# Nanobody variants against a winged helix-turn-helix regulator

How does a binder cover a patch of hydrophobic side chains while accommodating the charges around it? That is the problem posed by this site on a winged helix-turn-helix transcriptional regulator from Bacillota, where tyrosines and an isoleucine lie among acidic and basic residues.

The target sequence is: MTAYEEKKELPACPVATSVSLIGGKWKLLIRYLKSCTLRFNELQRDLDGISQKVLTDSLRQMIDDGLVYRIDYHENPPRVDYGLTDLGKDMMPIINALADFGNYYKTIVE

The starting nanobody (VHH) is: QVQLVESGGGLVQPGGSLRLSCVASGFTFSERGRLLTGWFRQAPGKEREGLSLIGGGPRGTTSYSDSVKGRFTISRDNAKNTVYLQMNSLKPEDTAVYYCVAFNQGLPDIKLYWGQGTQVTVSS

Predicted structure:
Amino acid sequence: MTAYEEKKELPACPVATSVSLIGGKWKLLIRYLKSCTLRFNELQRDLDGISQKVLTDSLRQMIDDGLVYRIDYHENPPRVDYGLTDLGKDMMPIINALADFGNYYKTIVE
Amino acid sequence: QVQLVESGGGLVQPGGSLRLSCVASGFTFSERGRLLTGWFRQAPGKEREGLSLIGGGPRGTTSYSDSVKGRFTISRDNAKNTVYLQMNSLKPEDTAVYYCVAFNQGLPDIKLYWGQGTQVTVSS
Repeated sequence: MTAYEEKKELPACPVATSVSLIGGKWKLLIRYLKSCTLRFNELQRDLDGISQKVLTDSLRQMIDDGLVYRIDYHENPPRVDYGLTDLGKDMMPIINALADFGNYYKTIVE
Repeated sequence: QVQLVESGGGLVQPGGSLRLSCVASGFTFSERGRLLTGWFRQAPGKEREGLSLIGGGPRGTTSYSDSVKGRFTISRDNAKNTVYLQMNSLKPEDTAVYYCVAFNQGLPDIKLYWGQGTQVTVSS
């Protein structure tokens, strides 16, 4: 679990808990945090079509869920990087399996 | 009084190898499962960039920047409270000051603990 443990009201069903962590179109952006650390603008560029507000809100939610960390270097000009926590990395095989099934499903229905 | 001390830097020819070490005092890498530890570097005139991180938990999950993946390997020796960076196939572009870093990945205001840095020079 993350070092920032905040007790939240979680679904009783374990599958529903996992879905709540990745629910929403843009929370799957976790797939794009491949490098050790990434700038906001680099991530926004990789997620063509995402607005600044939506990316900010998505990152905030994932930080609150303990999946993403945020480093403020306190520099001038300001520098902030994002990356996956250990818990966020543990989600990656799950997300990759969802992507694999999604690609397979497309071959069946298209 | 957390301290990180790097060693192992130096001058090396292109294609060569170096192994950097980072010894911690004031905390133990293995006791802090929420710590991320690893390596950043800063070349002249450039920002510090993250190279590799290793988790403190039993999995010890690693990550690498694209620029070093496949050439650099991070590891940890819990008995010696030391994190290593094995650097192979070194290039002139790898010339930089290399810093050991540690931080608690789950804090809302992450504090970075930096070492003093060790110079690596790859000269052709």

Nothing here is measured at the bench: structures and effects on binding alike are computed. Residues are numbered sequentially along each chain, not by an antibody scheme.

In the starting model, the binder's L36, F40, F103, I110 and L112 cover the target's Y69, I71 and Y73. The binder's E47 forms salt bridges with target R39 and R79, its R59 pairs with target D90, and its Q105 hydrogen-bonds to target D86. Each mutant is made from the running best and compared with it.

1. Does binding survive L53D intact? No, it is predicted to weaken. The binder's L53, in CDR2, rests against the target's C36, whereas the aspartate cannot be placed reliably. A charge is probably a poor partner for this nonpolar contact, and the starting design remains the running best.

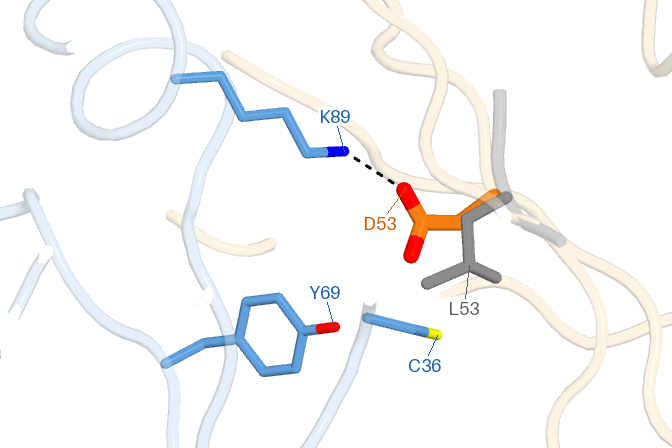
L53D near target C36, Y69 and K89, with the old side chain in gray, the new one in orange and target residues in blue. These views use one predicted model apiece and draw its polar contacts as dashes; the text follows the consensus of the predictions, so the two can differ.

2. Is T61Y an upgrade? Yes, a predicted upgrade. Threonine at this CDR2 position touches only the target's K89, while tyrosine lies across D86, K89 and D90 of the same helix and hydrogen-bonds to D90. Elsewhere, the binder's D66 gains a hydrogen bond to target S35. The ring's reach and polar tip seem to suit this charged surface, and the swap is carried forward.

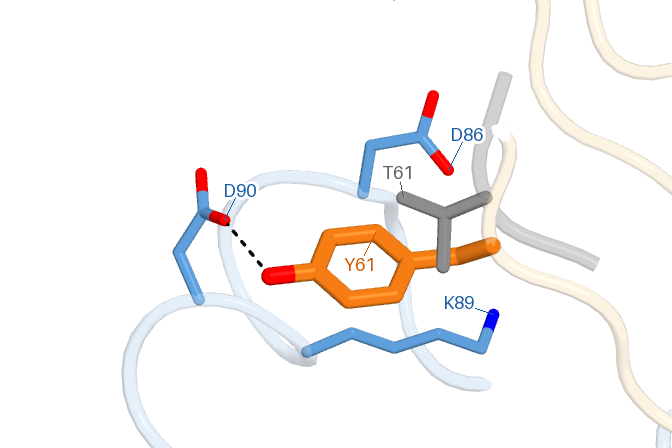
T61Y beside target D86, K89 and D90.

3. How is the thermodynamic favourability of binding affected by F103M? It goes down sharply in the model. F103, in the binder's CDR3, sits against the target's strand residues Y69 and I71, and the methionine's placement is uncertain. A flexible chain may be unable to stand in for the broad, rigid ring, so F103 stays.

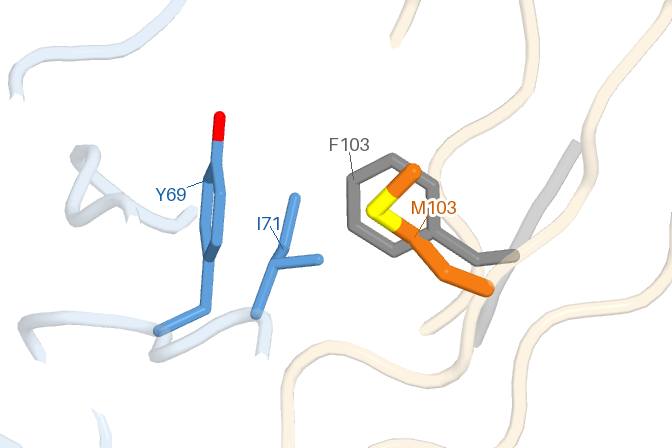
F103M with target Y69 and I71.

4. Does binding come through Y61E intact? No, predicted binding weakens. Glutamate keeps the contact with target K89 but gives up the tyrosine's packing against D86 and D90, along with its hydrogen bond. It also brings a negative charge close to D90, which probably adds repulsion. The running best keeps Y61.

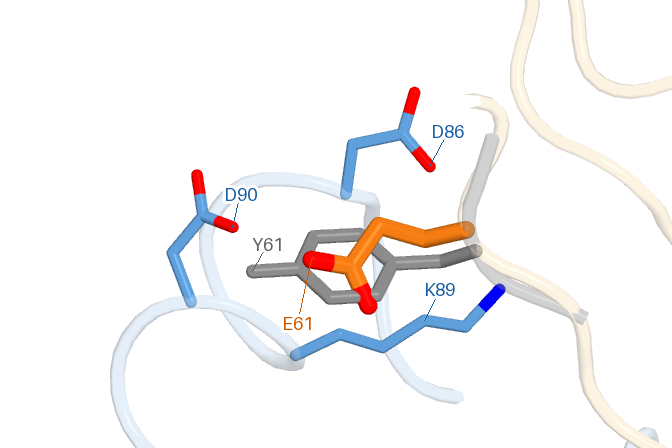
Y61E beside target D86, K89 and D90.

5. Is P108W an upgrade? No, it is computed to be a large downgrade. The binder's P108, in CDR3, nestles against target Y4, and the model finds no dependable position for tryptophan. The bulky ring may not fit, or the loop may need proline's restricted backbone. The swap is dropped.

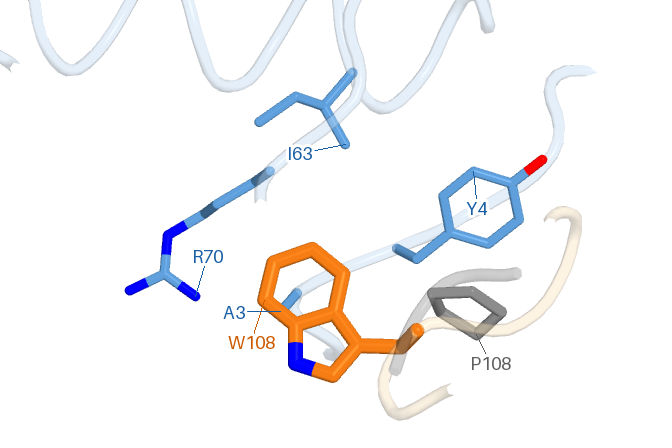
P108W laid onto the earlier design's pose, with target A3, Y4, I63 and R70.

6. What does L53F do to the favourability of binding? It is predicted to be about unchanged. Phenylalanine keeps leucine's contact with target C36 and also reaches T37 and Y69. The binder's R59 gains packing against target D90, but its D66 loses the hydrogen bond to target S35. These changes may cancel, and although the position seems to accept either hydrophobic residue, L53 stays.

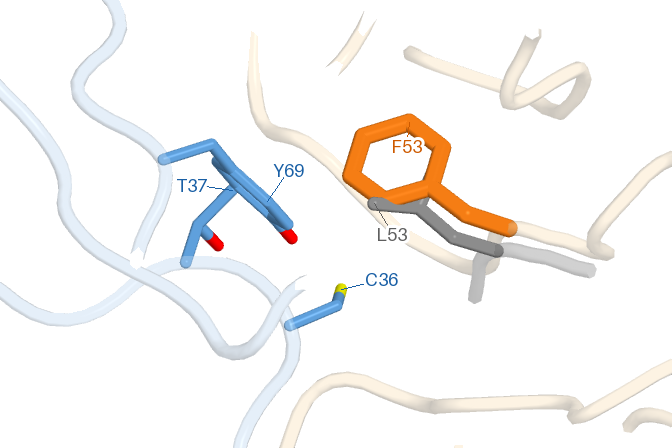
L53F with target C36, T37 and Y69.

7. Does binding survive G106Y intact? Yes, and it is predicted to improve. Glycine at this CDR3 position only grazes the target's Y4. Tyrosine lies against target T2, Y4, G66, T85 and L87 and hydrogen-bonds to the backbone of L87. It appears to fill space that glycine leaves empty, and this mutant becomes the running best, carrying both Y61 and Y106.

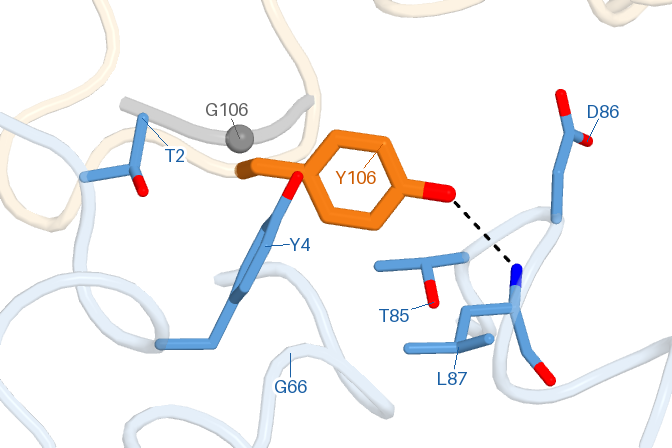
G106Y among target T2, Y4, G66, T85, D86 and L87.

8. Is Y106S an upgrade? No, a predicted downgrade. Serine merely brushes the target's A3 and Y4, losing the tyrosine's broad packing and its bond to the L87 backbone. Both side chains have a hydroxyl, but serine is presumably too short to deliver it to the same place. Y106 is kept.

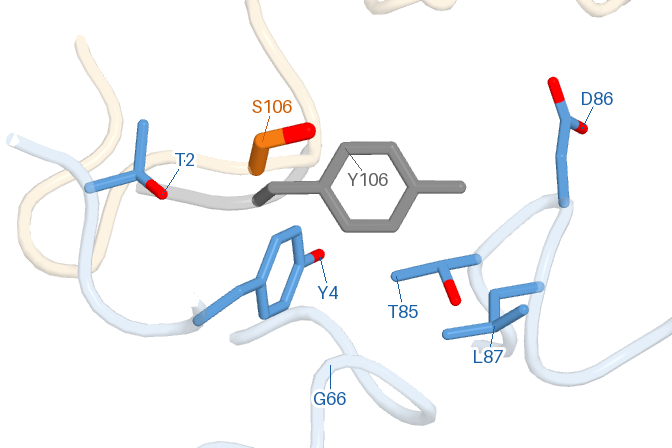
Y106S with target T2, Y4, G66, T85, D86 and L87.

9. How is the thermodynamic favourability of binding affected by Y106L? It is computed to go down. Of the tyrosine's partners on the target, leucine retains only G66, and its side chain cannot form a hydrogen bond. Hydrophobic character alone seems insufficient here, so the running best is unchanged.

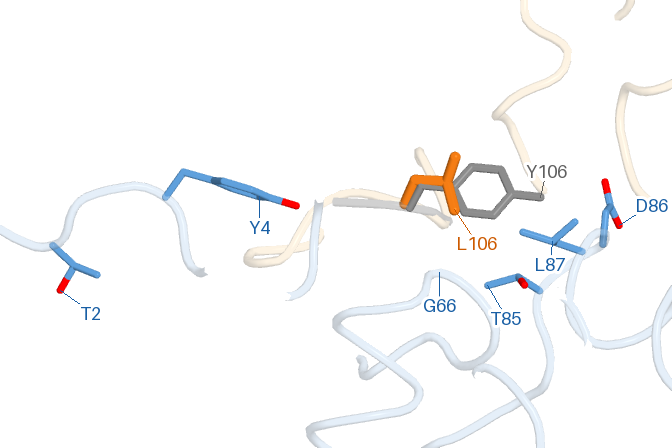
Y106L amid target T2, Y4, G66, T85, D86 and L87.

10. Does binding withstand L112F? No, it weakens in the model. The binder's L112, in CDR3, touches target I71 and Y73, whereas phenylalanine touches only I71. The binder's F103 also loses its own contact with I71, suggesting that the new ring disturbs the neighbouring packing. Leucine stays.

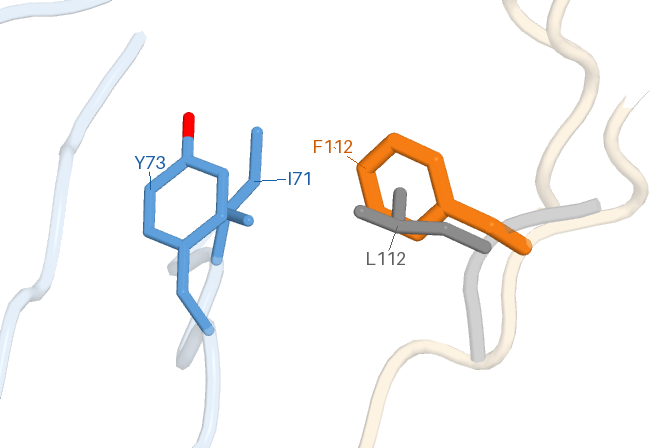
L112F beside target I71 and Y73.

11. Is Y106R an upgrade? No, it is modelled as a downgrade. Arginine makes no lasting contact with the target, so the tyrosine's packing and its hydrogen bond to target L87 go unreplaced. A long, flexible, charged chain apparently cannot do the aromatic ring's job, and Y106 remains.

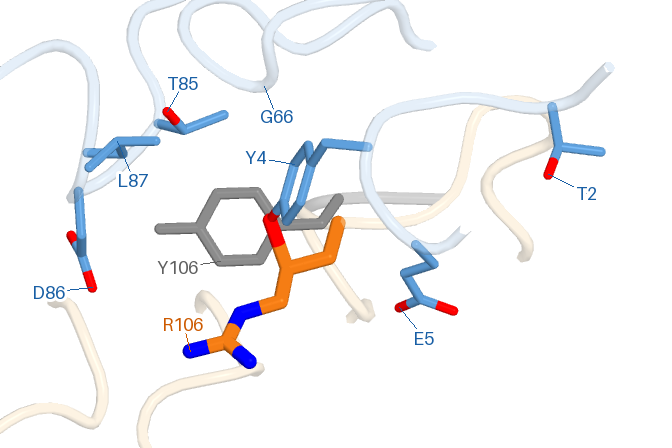
Y106R with target T2, Y4, E5, G66, T85, D86 and L87.

12. How does L107A affect the favourability of binding? It is essentially unaffected in the prediction. The binder's L107, in CDR3, leans on target T2, while alanine has no consistent partner. That contact near the end of the target chain probably contributes little. The swap is not carried forward.

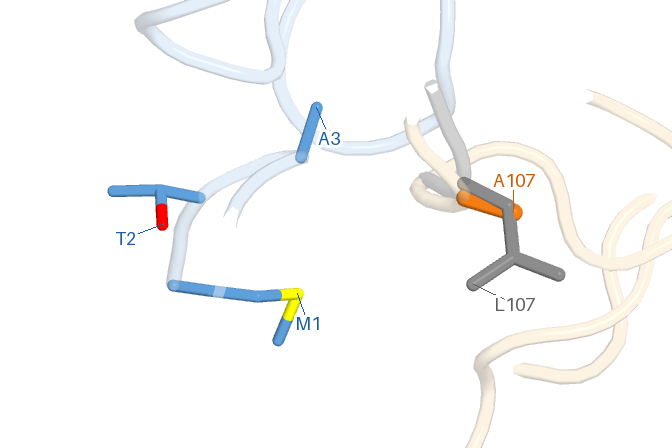
L107A near target M1, T2 and A3.

13. Does binding survive L112M intact? Yes, it is predicted to hold about level. Methionine keeps leucine's contact with target I71 and loses Y73, as phenylalanine does, but leaves the binder's F103 against I71. This suggests that L112F suffers more from disturbing F103 than from losing Y73. The running best retains L112.

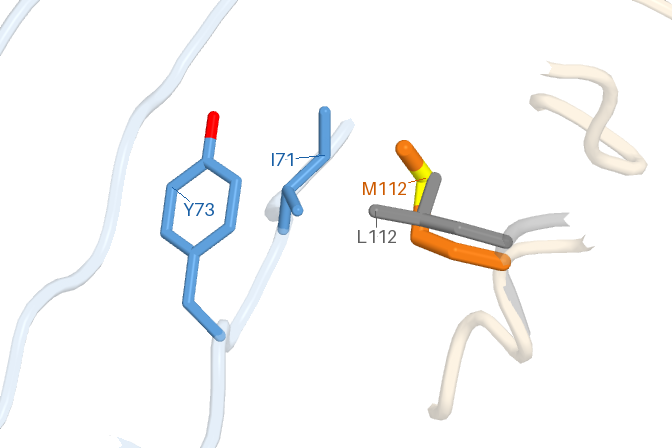
L112M beside target I71 and Y73.

14. Is G57R an upgrade? No, more of a sidegrade in predicted binding. The binder's G57, in CDR2, scarcely reaches target D86. Arginine forms a salt bridge with target D90, but the binder's R59 loses its bridge to that same residue. One charge pair seems simply to replace another, and G57 stays.

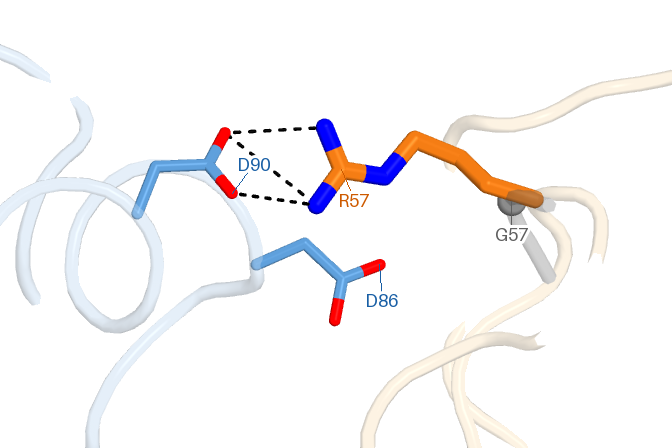
G57R with target D86 and D90.

15. How is the thermodynamic favourability of binding affected by L35F? It is computed to stay about the same. The binder's L35, in CDR1, makes only glancing contact with target D86, and phenylalanine finds no steady partner. The binder's Y106 also loses its contact with target Y4, apparently at little cost. The swap is left out.

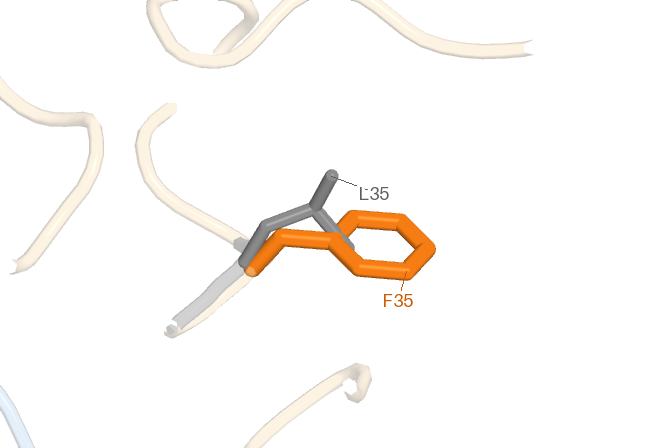
L35F, with no target residue close enough to be drawn.

16. Does binding come through D109S intact? Yes, the model has it much as before. The binder's D109, in CDR3, just skims target H74, and serine makes no persistent contact. There is probably little to lose at this position, and the running best keeps D109.

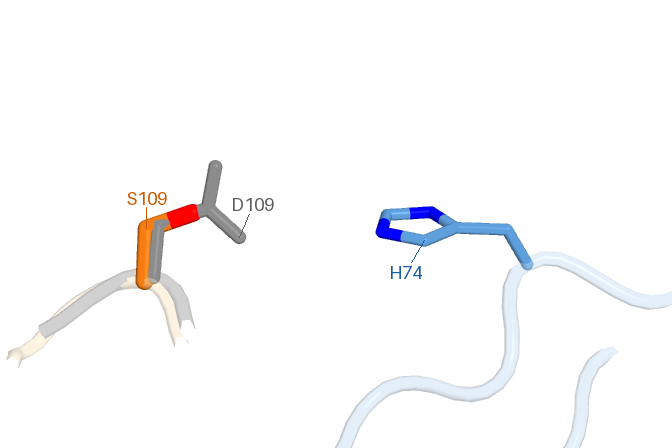
D109S near target H74.

17. Is R59M an upgrade? No, a predicted sidegrade. The binder's R59, in CDR2, forms a salt bridge with target D90, which methionine hardly touches. The contacts alone do not explain why the loss is tolerated, though exposed salt bridges often gain little over interactions with water. R59 stays.

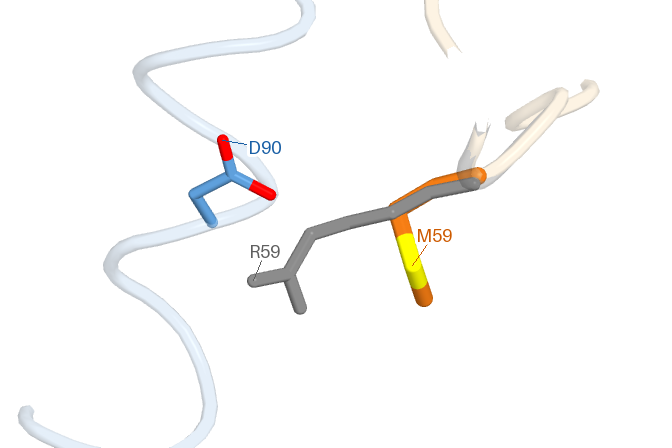
R59M beside target D90.

Which design comes out best overall? It is the seventh mutant, which carries T61Y and G106Y. It is predicted to bind far better than the start, and its modelled interface is moderately confident.

Its sequence is: QVQLVESGGGLVQPGGSLRLSCVASGFTFSERGRLLTGWFRQAPGKEREGLSLIGGGPRGYTSYSDSVKGRFTISRDNAKNTVYLQMNSLKPEDTAVYYCVAFNQYLPDIKLYWGQGTQVTVSS

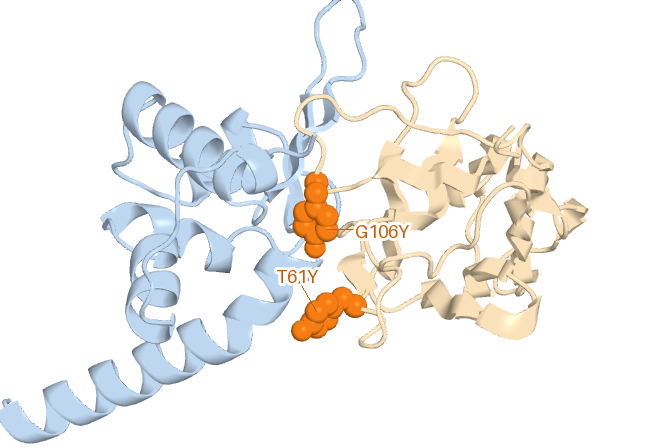
The whole final complex, with the target in pale blue, the binder in pale orange and the side chains changed by T61Y and G106Y as orange spheres.

What does this target want from a binder? The predictions favour tyrosine at binder positions 61 and 106, where it combines broad packing with a hydrogen bond. Y61 lies along the target helix bearing D86, K89 and D90, and fares better than threonine or glutamate. Y106 spans the target's N-terminal residues, G66, T85 and L87, and fares better than glycine, serine, leucine or arginine.

They also favour keeping the binder's F103 against target Y69 and I71, with leucine or methionine beside it at 112, proline at 108, and leucine or phenylalanine at 53 against target C36. The binder's L36, F40, E47, Q105 and I110 also make contacts in the final model, but no swap tests their importance. Binder positions 35, 57, 59, 107 and 109 each tolerate the one swap tried, with no clear gain.

The changes to avoid, by these predictions, are an acidic side chain at binder position 53 or 61, the loss of either added tyrosine, and phenylalanine at 112. The largest computed losses come from replacing F103 with methionine and P108 with tryptophan.